Changing a minibinder against a Deinococcus alanine racemase

The target is alanine racemase from an unclassified Deinococcus, possibly a single domain of it: APAHLRAHVPLTPVMTVQASVTHLHTVPAGETVSYGGLWRATRDTPVATVGIGYADGYPRNATGRAEVLVAGQRRPVLGRICMDQLMIDVTGLNVQPGDPVTLWTQRELTVTDVAAWGGTVEYEVLTGVGDRVERQMGETP

The starting design is a 76-residue minibinder: QPNRNIRVNFDIPEGRPAPVQRIRKGDDIIIPFEQRDGDELLVYLFRTPDKNSPPILYLAARMTPEQLRALLDALR

The predicted pose of the binder on its target:
């Protein structure tokens, strides 16, 4: 087994991971947002597609549990986390394509939350971000 | 192909701290920095994605020396 699985090492990362809204649409009552029908709209629901998926290192097993920060609020990830995208409920928010969505940050929604949702440890989440993702030193905008 | 939809920001070490040491664990390079007026370290982990690429910063975290030892013991 990998060494990281033999001991939980709590971490306090100084990282923020964000992804852009790529698309917006309204999911009509009674319809689903992703393969397998894991989430079904109970009313017409505005849904944002976010350009991050498990191919980028976001834990696939966080399906059904994950939340994000958008427009200053925590919002659920709807349905399956897909290879290169995920969907979020943006009811009551003024969200546009290009807007940032926070997957984790230092204080409010943390990598510990993401790891717990994904059934893994913080180290795996942090080091799982793909090497082709843009990395910047400095403050989050 | 880069995923231009995703951005990762890392904190910059305050001031011009000196690295405590450079630690190699396989393909990982771990560089702890002392922090001003604290007993915590700012720890950077770099990985080389392949032998022909420069190391890439994958992890930045604050931790005590005891937590750093635990991390190093957990790595191969």
């Amino acid at each position: 087994a990998p060494a990281h699985l033999r001991a939980h090492v709590p971490l306090t990362p100084v990282m923020t991971v964000q992804a852009s809204v790529t698309h917006l649409h309204t999911v009509p009552a009674g319809e689903t947002v992703s393969y397998g029908g894991l989430w079904r709209a109970t009313r017409d629901t505005p849904v944002a597609t976010v350009g991050i998926g498990y191919a980028d290192g976001y834990p696939r097993n966080a399906t059904g549990r994950a939340e994000v920060l958008v427009a200053g609020q925590r919002r659920p990830v709807l349905g399956r986390i897909c290879m290169d995208q995920l969907m979020i409920d943006v009811t009551g928010l003024n969200v546009q394509p290009g807007d940032p969505v926070t997957l984790w940050t230092q204080r409010e929604l943390t990598v510990t939350d993401v790891a717990a949702w994904g059934g893994t440890v913080e180290y795996e989440v942090l080091t799982g971000v793909g090497d082709r993702v843009e990395r910047q030193m400095g403050e989050t905008p | 192909q880069p995923n231009r939809n995703i951005r990762v920001n890392f904190d910059i070490p305050e001031g011009r701290p000196a690295p405590v040491q450079r630690i190699r664990k396989g393909d990982d390079i771990i560089i702890p920095f002392e922090q001003r007026d604290g007993d915590e370290l700012l720890v950077y982990l770099f990985r080389t994605p392949d032998k022909n690429s420069p190391p890439i910063l994958y992890l930045a975290a604050r931790m005590t020396p005891e937590q750093l030892r635990a991390l190093l013991d957990a790595l191969r």

All structures and binding changes described here are a computer model's predictions, not experimental observations.

What happens when the binder's loop residue P49 becomes histidine, P49H? The variant is predicted to destabilize the complex relative to the template, meaning the best design so far, which here is the starting design. Proline rests against target D131, whereas histidine hardly reaches it. Losing that contact, and perhaps the stiffness that proline gives a loop, may explain the result. The template keeps P49.

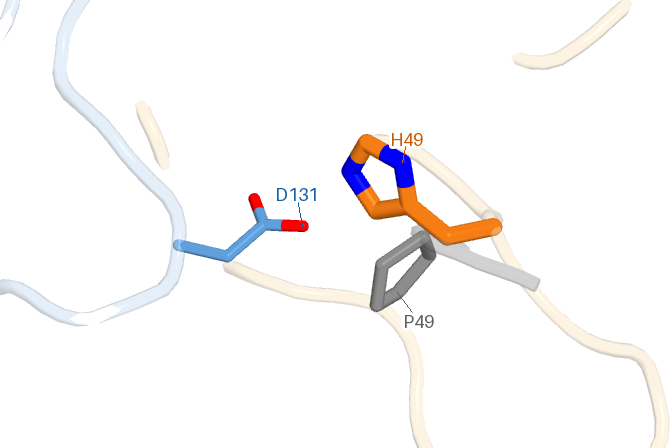
Binder change P49H beside target D131, with the old side chain gray, the new one orange and target residues blue, as in all the close-ups. These views use one predicted model apiece and draw its polar contacts as dashes; the discussion ignores those that don't recur across predictions.

How does R76W, at the binder's C-terminus, compare? It is predicted to leave the stability of the complex about the same. Arginine only grazes target A3, while tryptophan lies against target R6, and binder R47 gains a hydrogen bond to the backbone of target T127. A contact made by a mobile chain end may simply be worth little. The change is not kept.

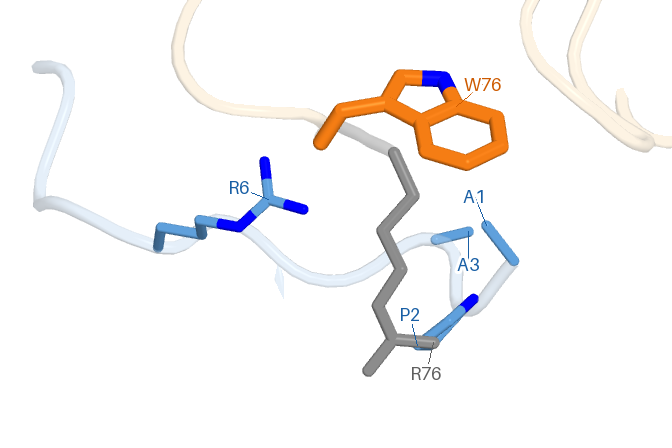
Binder change R76W with target A1, P2, A3 and R6.

What comes of N9Y/L57R, which alters the binder's first and fifth strands together? The pair is predicted to destabilize the complex severely, and the model cannot place the variant on the target with confidence. In the template, N9 pairs its backbone with target T16 and hydrogen-bonds to T140, while L57 lies against target M137 and bonds through its backbone to R135. A bulky ring could disturb the first site, and a positive charge could be unwelcome beside target M137 and R135. Neither change can be blamed individually, and both are dropped.

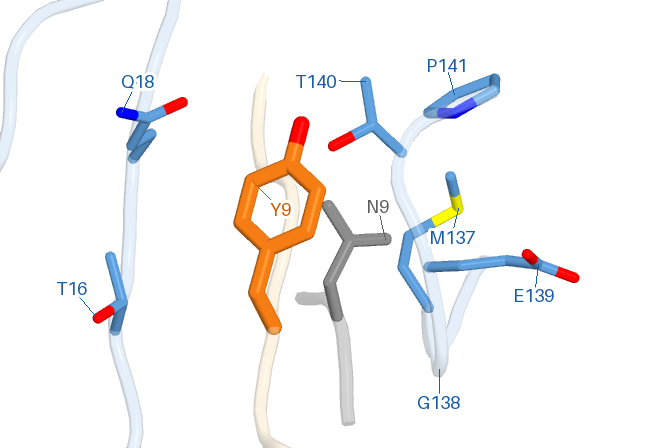
Binder change N9Y with target T16, Q18 and M137 through P141.

What about P2K, in the binder's N-terminal loop? No appreciable change in stability is predicted. Proline and lysine both make only glancing contact with target R132, although neighboring binder N3 picks up a backbone hydrogen bond to that residue. The side chain at position 2 appears to contribute little, and the template stays as it is.

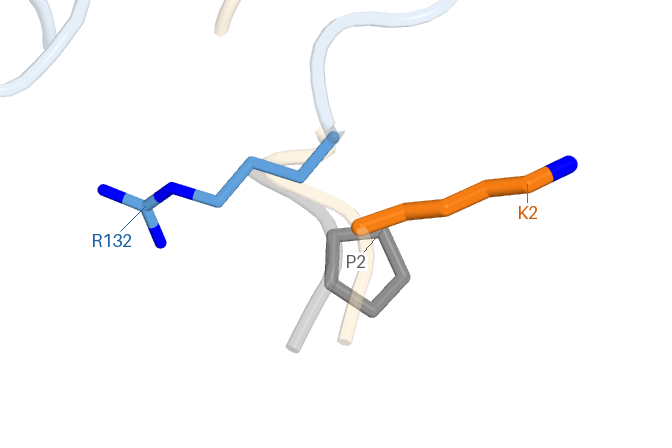
Binder change P2K near target R132.

How does the binder fare with N3H/Y58W? This variant is predicted to destabilize the complex. It has no reliable bound pose, so only the old contacts can be read: N3, in the N-terminal loop, hydrogen-bonds to target D56, and Y58, on the fifth strand, leans on target T127. Histidine might miss the hydrogen bond, or tryptophan might fit poorly, but the pair does not separate these possibilities. Neither is carried forward.

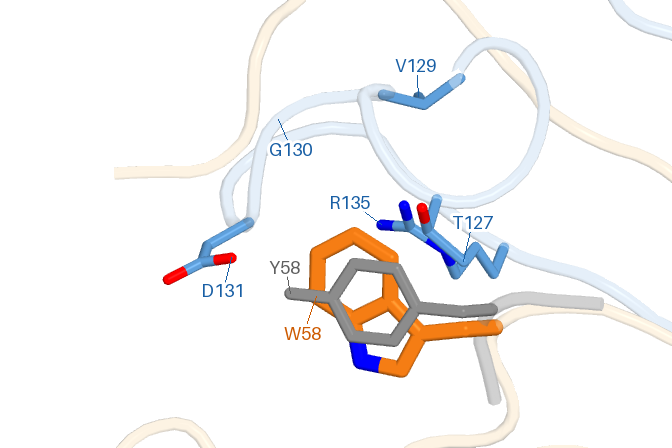
Binder change Y58W with target T127, V129, G130, D131 and R135.

What does L57S do on the binder's fifth strand? It is predicted to destabilize the complex. Serine gives up leucine's packing against target M137 and its backbone hydrogen bond to R135, which it now scarcely contacts. Binder I56 also comes away from R135, and binder D28 and R47 lose their hydrogen bonds to target Y123. New contacts from binder V8 to target M15 and from binder D11 to target Q106 do not make up the difference. A sizeable hydrophobic side chain probably helps seat this strand, and L57 stays.

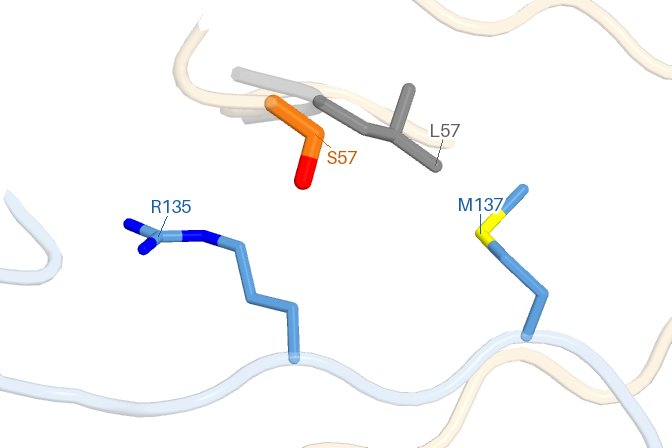
Binder change L57S with target R135 and M137.

And P2A/Y58R, in the N-terminal loop and the fifth strand? Together these changes are predicted to stabilize the complex. Binder A2, like the proline, only brushes target R132. Binder R58 keeps the tyrosine's contact with target T127 and adds a salt bridge to D131, though it also comes near the like charge of target R135. Binder L59 now reaches T127, while binder R47 leaves it and binder V8 stops packing against R135.

Arginine suits such a site because its long stem can pack while its tip meets an acid. The salt bridge is a plausible source of the gain, but Y58R is not tested alone, so the credit belongs to the pair. Both changes enter the template.

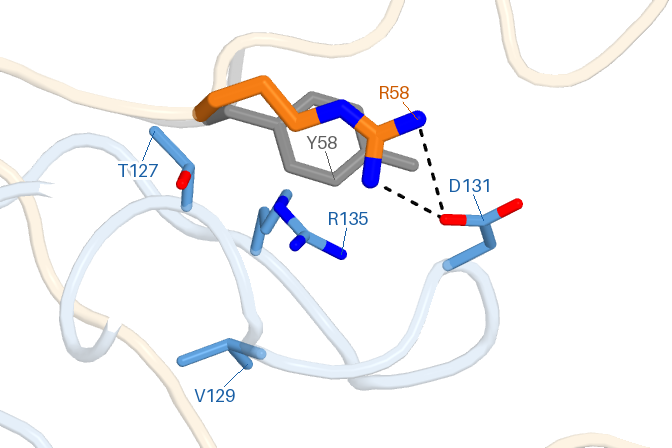
Binder change Y58R with target T127, V129, D131 and R135.

What is the effect of L75F, in the binder's C-terminal loop? Compared with the new template, it is predicted to destabilize the complex. Leucine touches both target L5 and Y123, whereas phenylalanine retains only Y123. Binder R58 gains a hydrogen bond to the backbone of target T127, without rescuing the variant. A branched side chain seems to fit between these target residues better than a flat ring, so L75 remains.

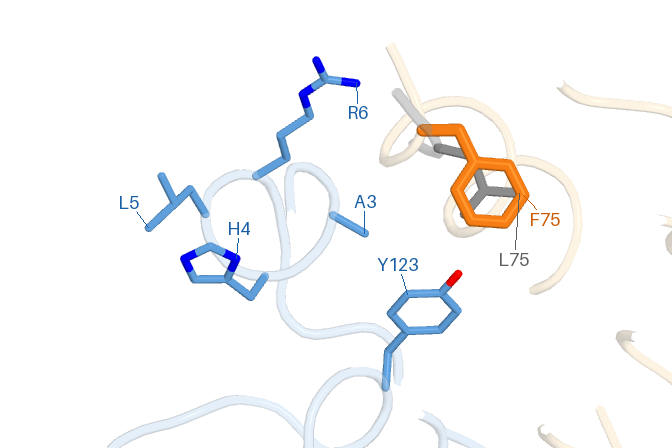
Binder change L75F with target A3, H4, L5, R6 and Y123.

How does the same substitution fare in the binder's helix, as L71F? Here the model predicts that it stabilizes the complex. In the template, leucine packs against target Y123, while phenylalanine extends across target L5, V9 and L11 as well. Binder R7 also gains contact with target E134, and the backbone of binder R76 bonds to target R6, although binder L45 draws back from Y123. The larger ring probably covers a hydrophobic patch that leucine leaves partly open, so the value of an aromatic side chain depends on exactly where it sits. F71 joins the template.

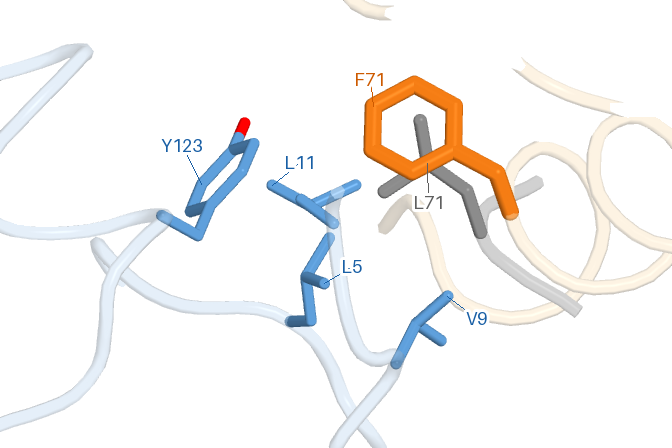
Binder change L71F with target L5, V9, L11 and Y123.

What follows from R76Y at the C-terminus? The prediction is that it strongly destabilizes the complex. The backbone hydrogen bond from position 76 to target R6 disappears, and tyrosine makes just a slight contact with target Y123. Binder A74 loses its backbone pairing with R6, binder F71 loses target L5, and binder R7 loses target E134, while binder R58 gains a bond to the backbone of target V129.

This suggests that the binder's tail disengages from the target's N-terminal loop. Tryptophan is tolerated here in the starting design, so aromatic character alone is an unlikely cause, and the tail may matter more once F71 is present. R76 is retained.

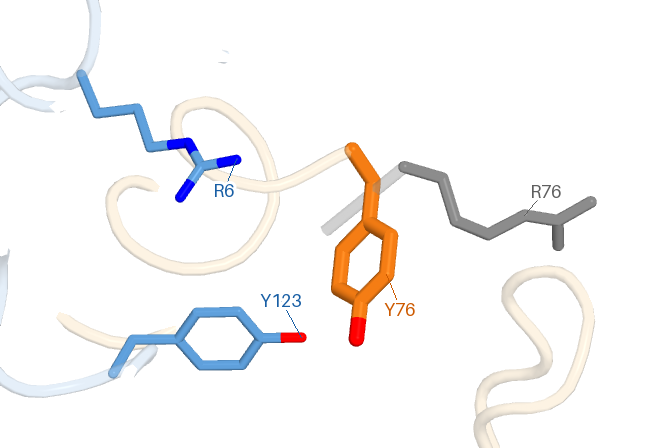
Binder change R76Y with target R6 and Y123.

What about L45I, which moves a branch point on the binder's fourth strand? It is predicted to destabilize the complex. Both side chains sit at the fringe of target Y123, so the direct contacts do not explain this. Elsewhere, binder R47 loses its hydrogen bond to Y123, binder N9 loses one to the backbone of target G138, and binder R7 leaves target E134, while binder R58 and R76 gain bonds to the backbones of target T127 and H4. The effect may be indirect, through the binder's own packing. The template keeps leucine.

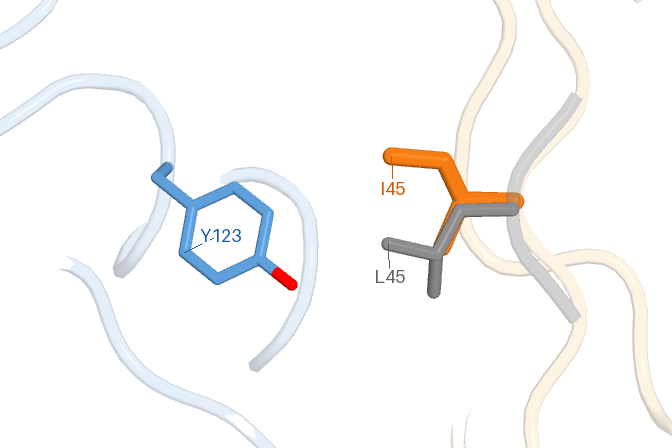
Binder change L45I beside target Y123.

What does A60H do in the binder's fifth strand? A large destabilization of the complex is predicted, and no trustworthy bound arrangement emerges. In the template, A60 forms a backbone hydrogen bond with the backbone of target V14, which requires the chains to lie close together. Histidine may be too bulky to allow that approach, though without a dependable pose this remains an inference. A60 is kept.

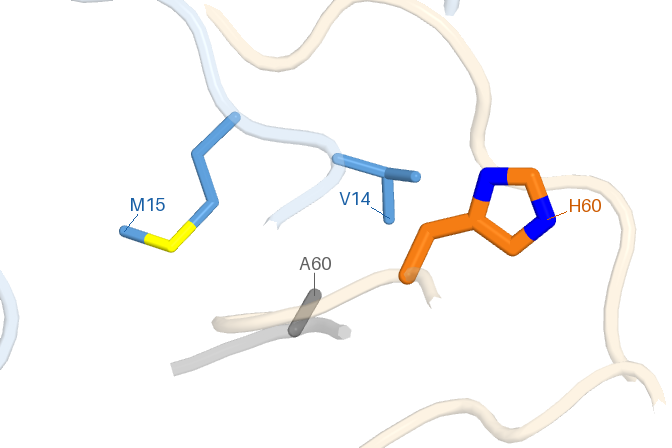
Binder change A60H, with the variant overlaid on the template's pose, near target V14 and M15.

How does N9R perform on the binder's first strand? The complex is predicted to be about as stable as before. Arginine preserves the backbone pairing with target T16, trades asparagine's hydrogen bond to the backbone of G138 for one to Q136, and lies along G138 and T140. Binder R7 loses target E134, and binder R76 packs against target R6 instead of bonding to it. These exchanges seem to cancel. The position evidently has room for a long, flexible side chain, which does not settle whether tyrosine fits. N9 stays.

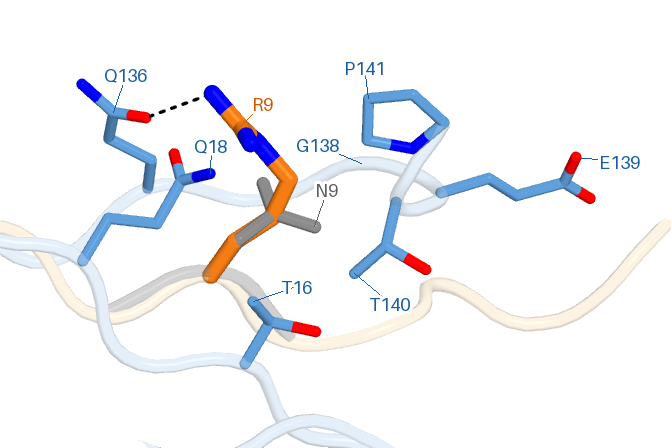
Binder change N9R with target T16, Q18, Q136 and G138 through P141.

What happens with D11P/F71L, in the loop after the binder's first strand and in its helix? The combination is predicted to destabilize the complex. Proline still rests on target V14, but it loses aspartate's backbone pairing with V14 and its hydrogen bond to Q106, as fits a residue with neither an amide hydrogen nor a polar side chain. Leucine at 71 keeps target Y123 and gives up L5, V9 and L11. Contacts also shuffle along the first strand, with binder V8 gaining target M15 as binder F10 loses it. Undoing L71F could account for the decline by itself, so the cost of D11P is uncertain. Neither change is adopted.

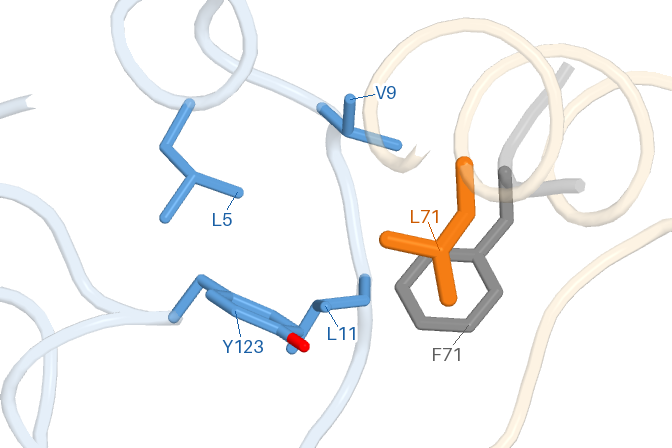
Binder change F71L with target L5, V9, L11 and Y123.

What does N5Q bring to the binder's N-terminal loop? It is predicted neither to stabilize nor to destabilize the complex appreciably. Glutamine keeps the backbone pairing with target S20 and adds a further hydrogen bond there, but no longer packs on G51. The loop shifts: binder A2 meets target T22 and P97, and binder N3 bonds to S20 instead of R132. The loop seems to have several comparable ways of lying on this surface, and the template is unchanged.

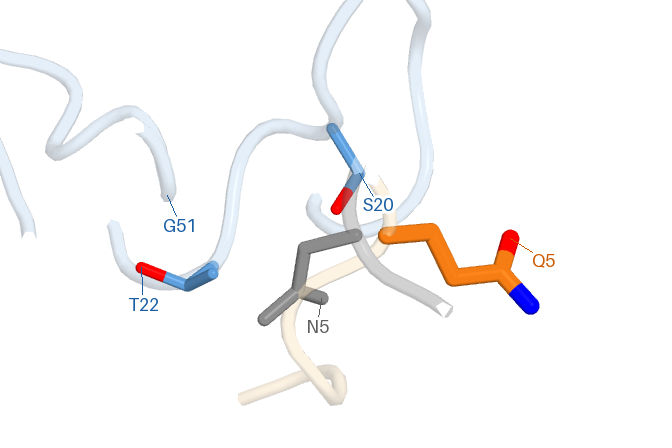
Binder change N5Q with target S20, T22 and G51.

And I6Q, at the next position in that loop? This change is predicted to stabilize the complex. Isoleucine packs against target I52, D56 and V133. Glutamine gives up I52 but keeps V133, hydrogen-bonds to D56 and the backbone of G51, and pairs its own backbone with target E134. Binder R4 takes over from N5 in pairing with target S20 and packing on G51, and it forms a salt bridge with target D84, while binder N3 loses its bond to R132. The site offers polar partners that isoleucine cannot satisfy, which, along with the repositioned loop, probably explains the gain. Q6 enters the template.

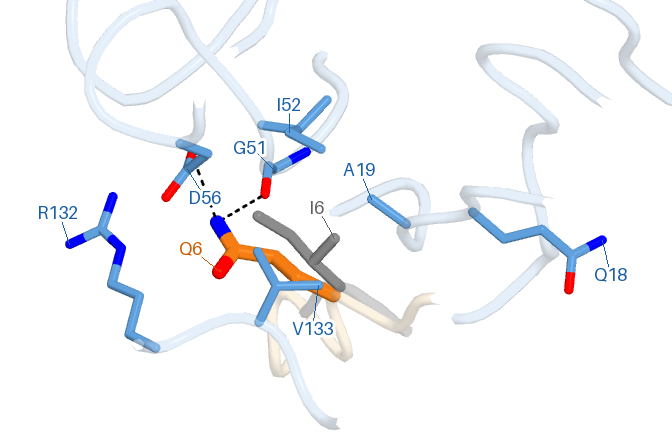
Binder change I6Q with target Q18, A19, G51, I52, D56, R132 and V133.

Which design is best overall? The one carrying P2A/I6Q/Y58R/L71F is predicted to form a far more stable complex than the starting design, and its interface is modelled with confidence.

Its sequence is: QANRNQRVNFDIPEGRPAPVQRIRKGDDIIIPFEQRDGDELLVYLFRTPDKNSPPILRLAARMTPEQLRAFLDALR

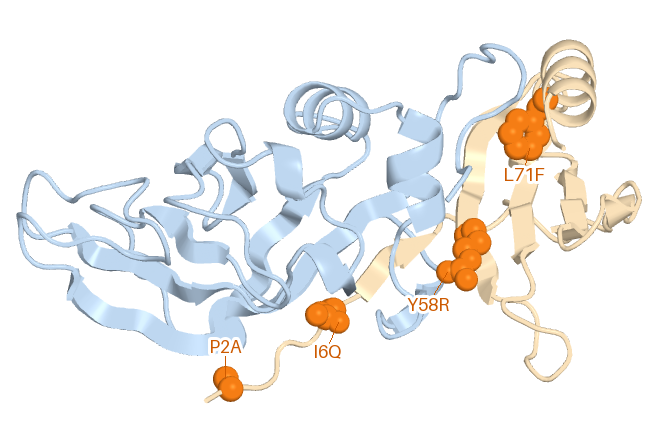
The whole final complex, with the target pale blue, the binder pale orange and the side chains that differ from the start as orange spheres.

What does this target want from a binder? The predictions favor a framework of backbone hydrogen bonds, with binder residues 7 to 11 running between target V14 to Q18 and E134 to G138, and binder A60 and R62 pairing with target V14 and T12. Hydrophobic side chains fill in around it: binder V8 and F10 against target V17, M15 and M137, binder L57 against M137, an aromatic ring at 71 across target L5, V9, L11 and Y123, and leucine at 75 between L5 and Y123. Polar side chains are favored where they find partners, as glutamine at 6 does with target G51 and D56, and probably arginine at 58 with target D131.

Binder positions 2, 5 and 9 tolerate at least some substitutions. The predictions argue against histidine at 49 or 60, serine at 57, isoleucine at 45, phenylalanine at 75 and, with F71 in place, tyrosine at 76. N9Y/L57R, N3H/Y58W and D11P/F71L are disfavored as pairs. More broadly, the model favors keeping the paired backbones uncrowded and the binder's tail seated against target L5 and R6.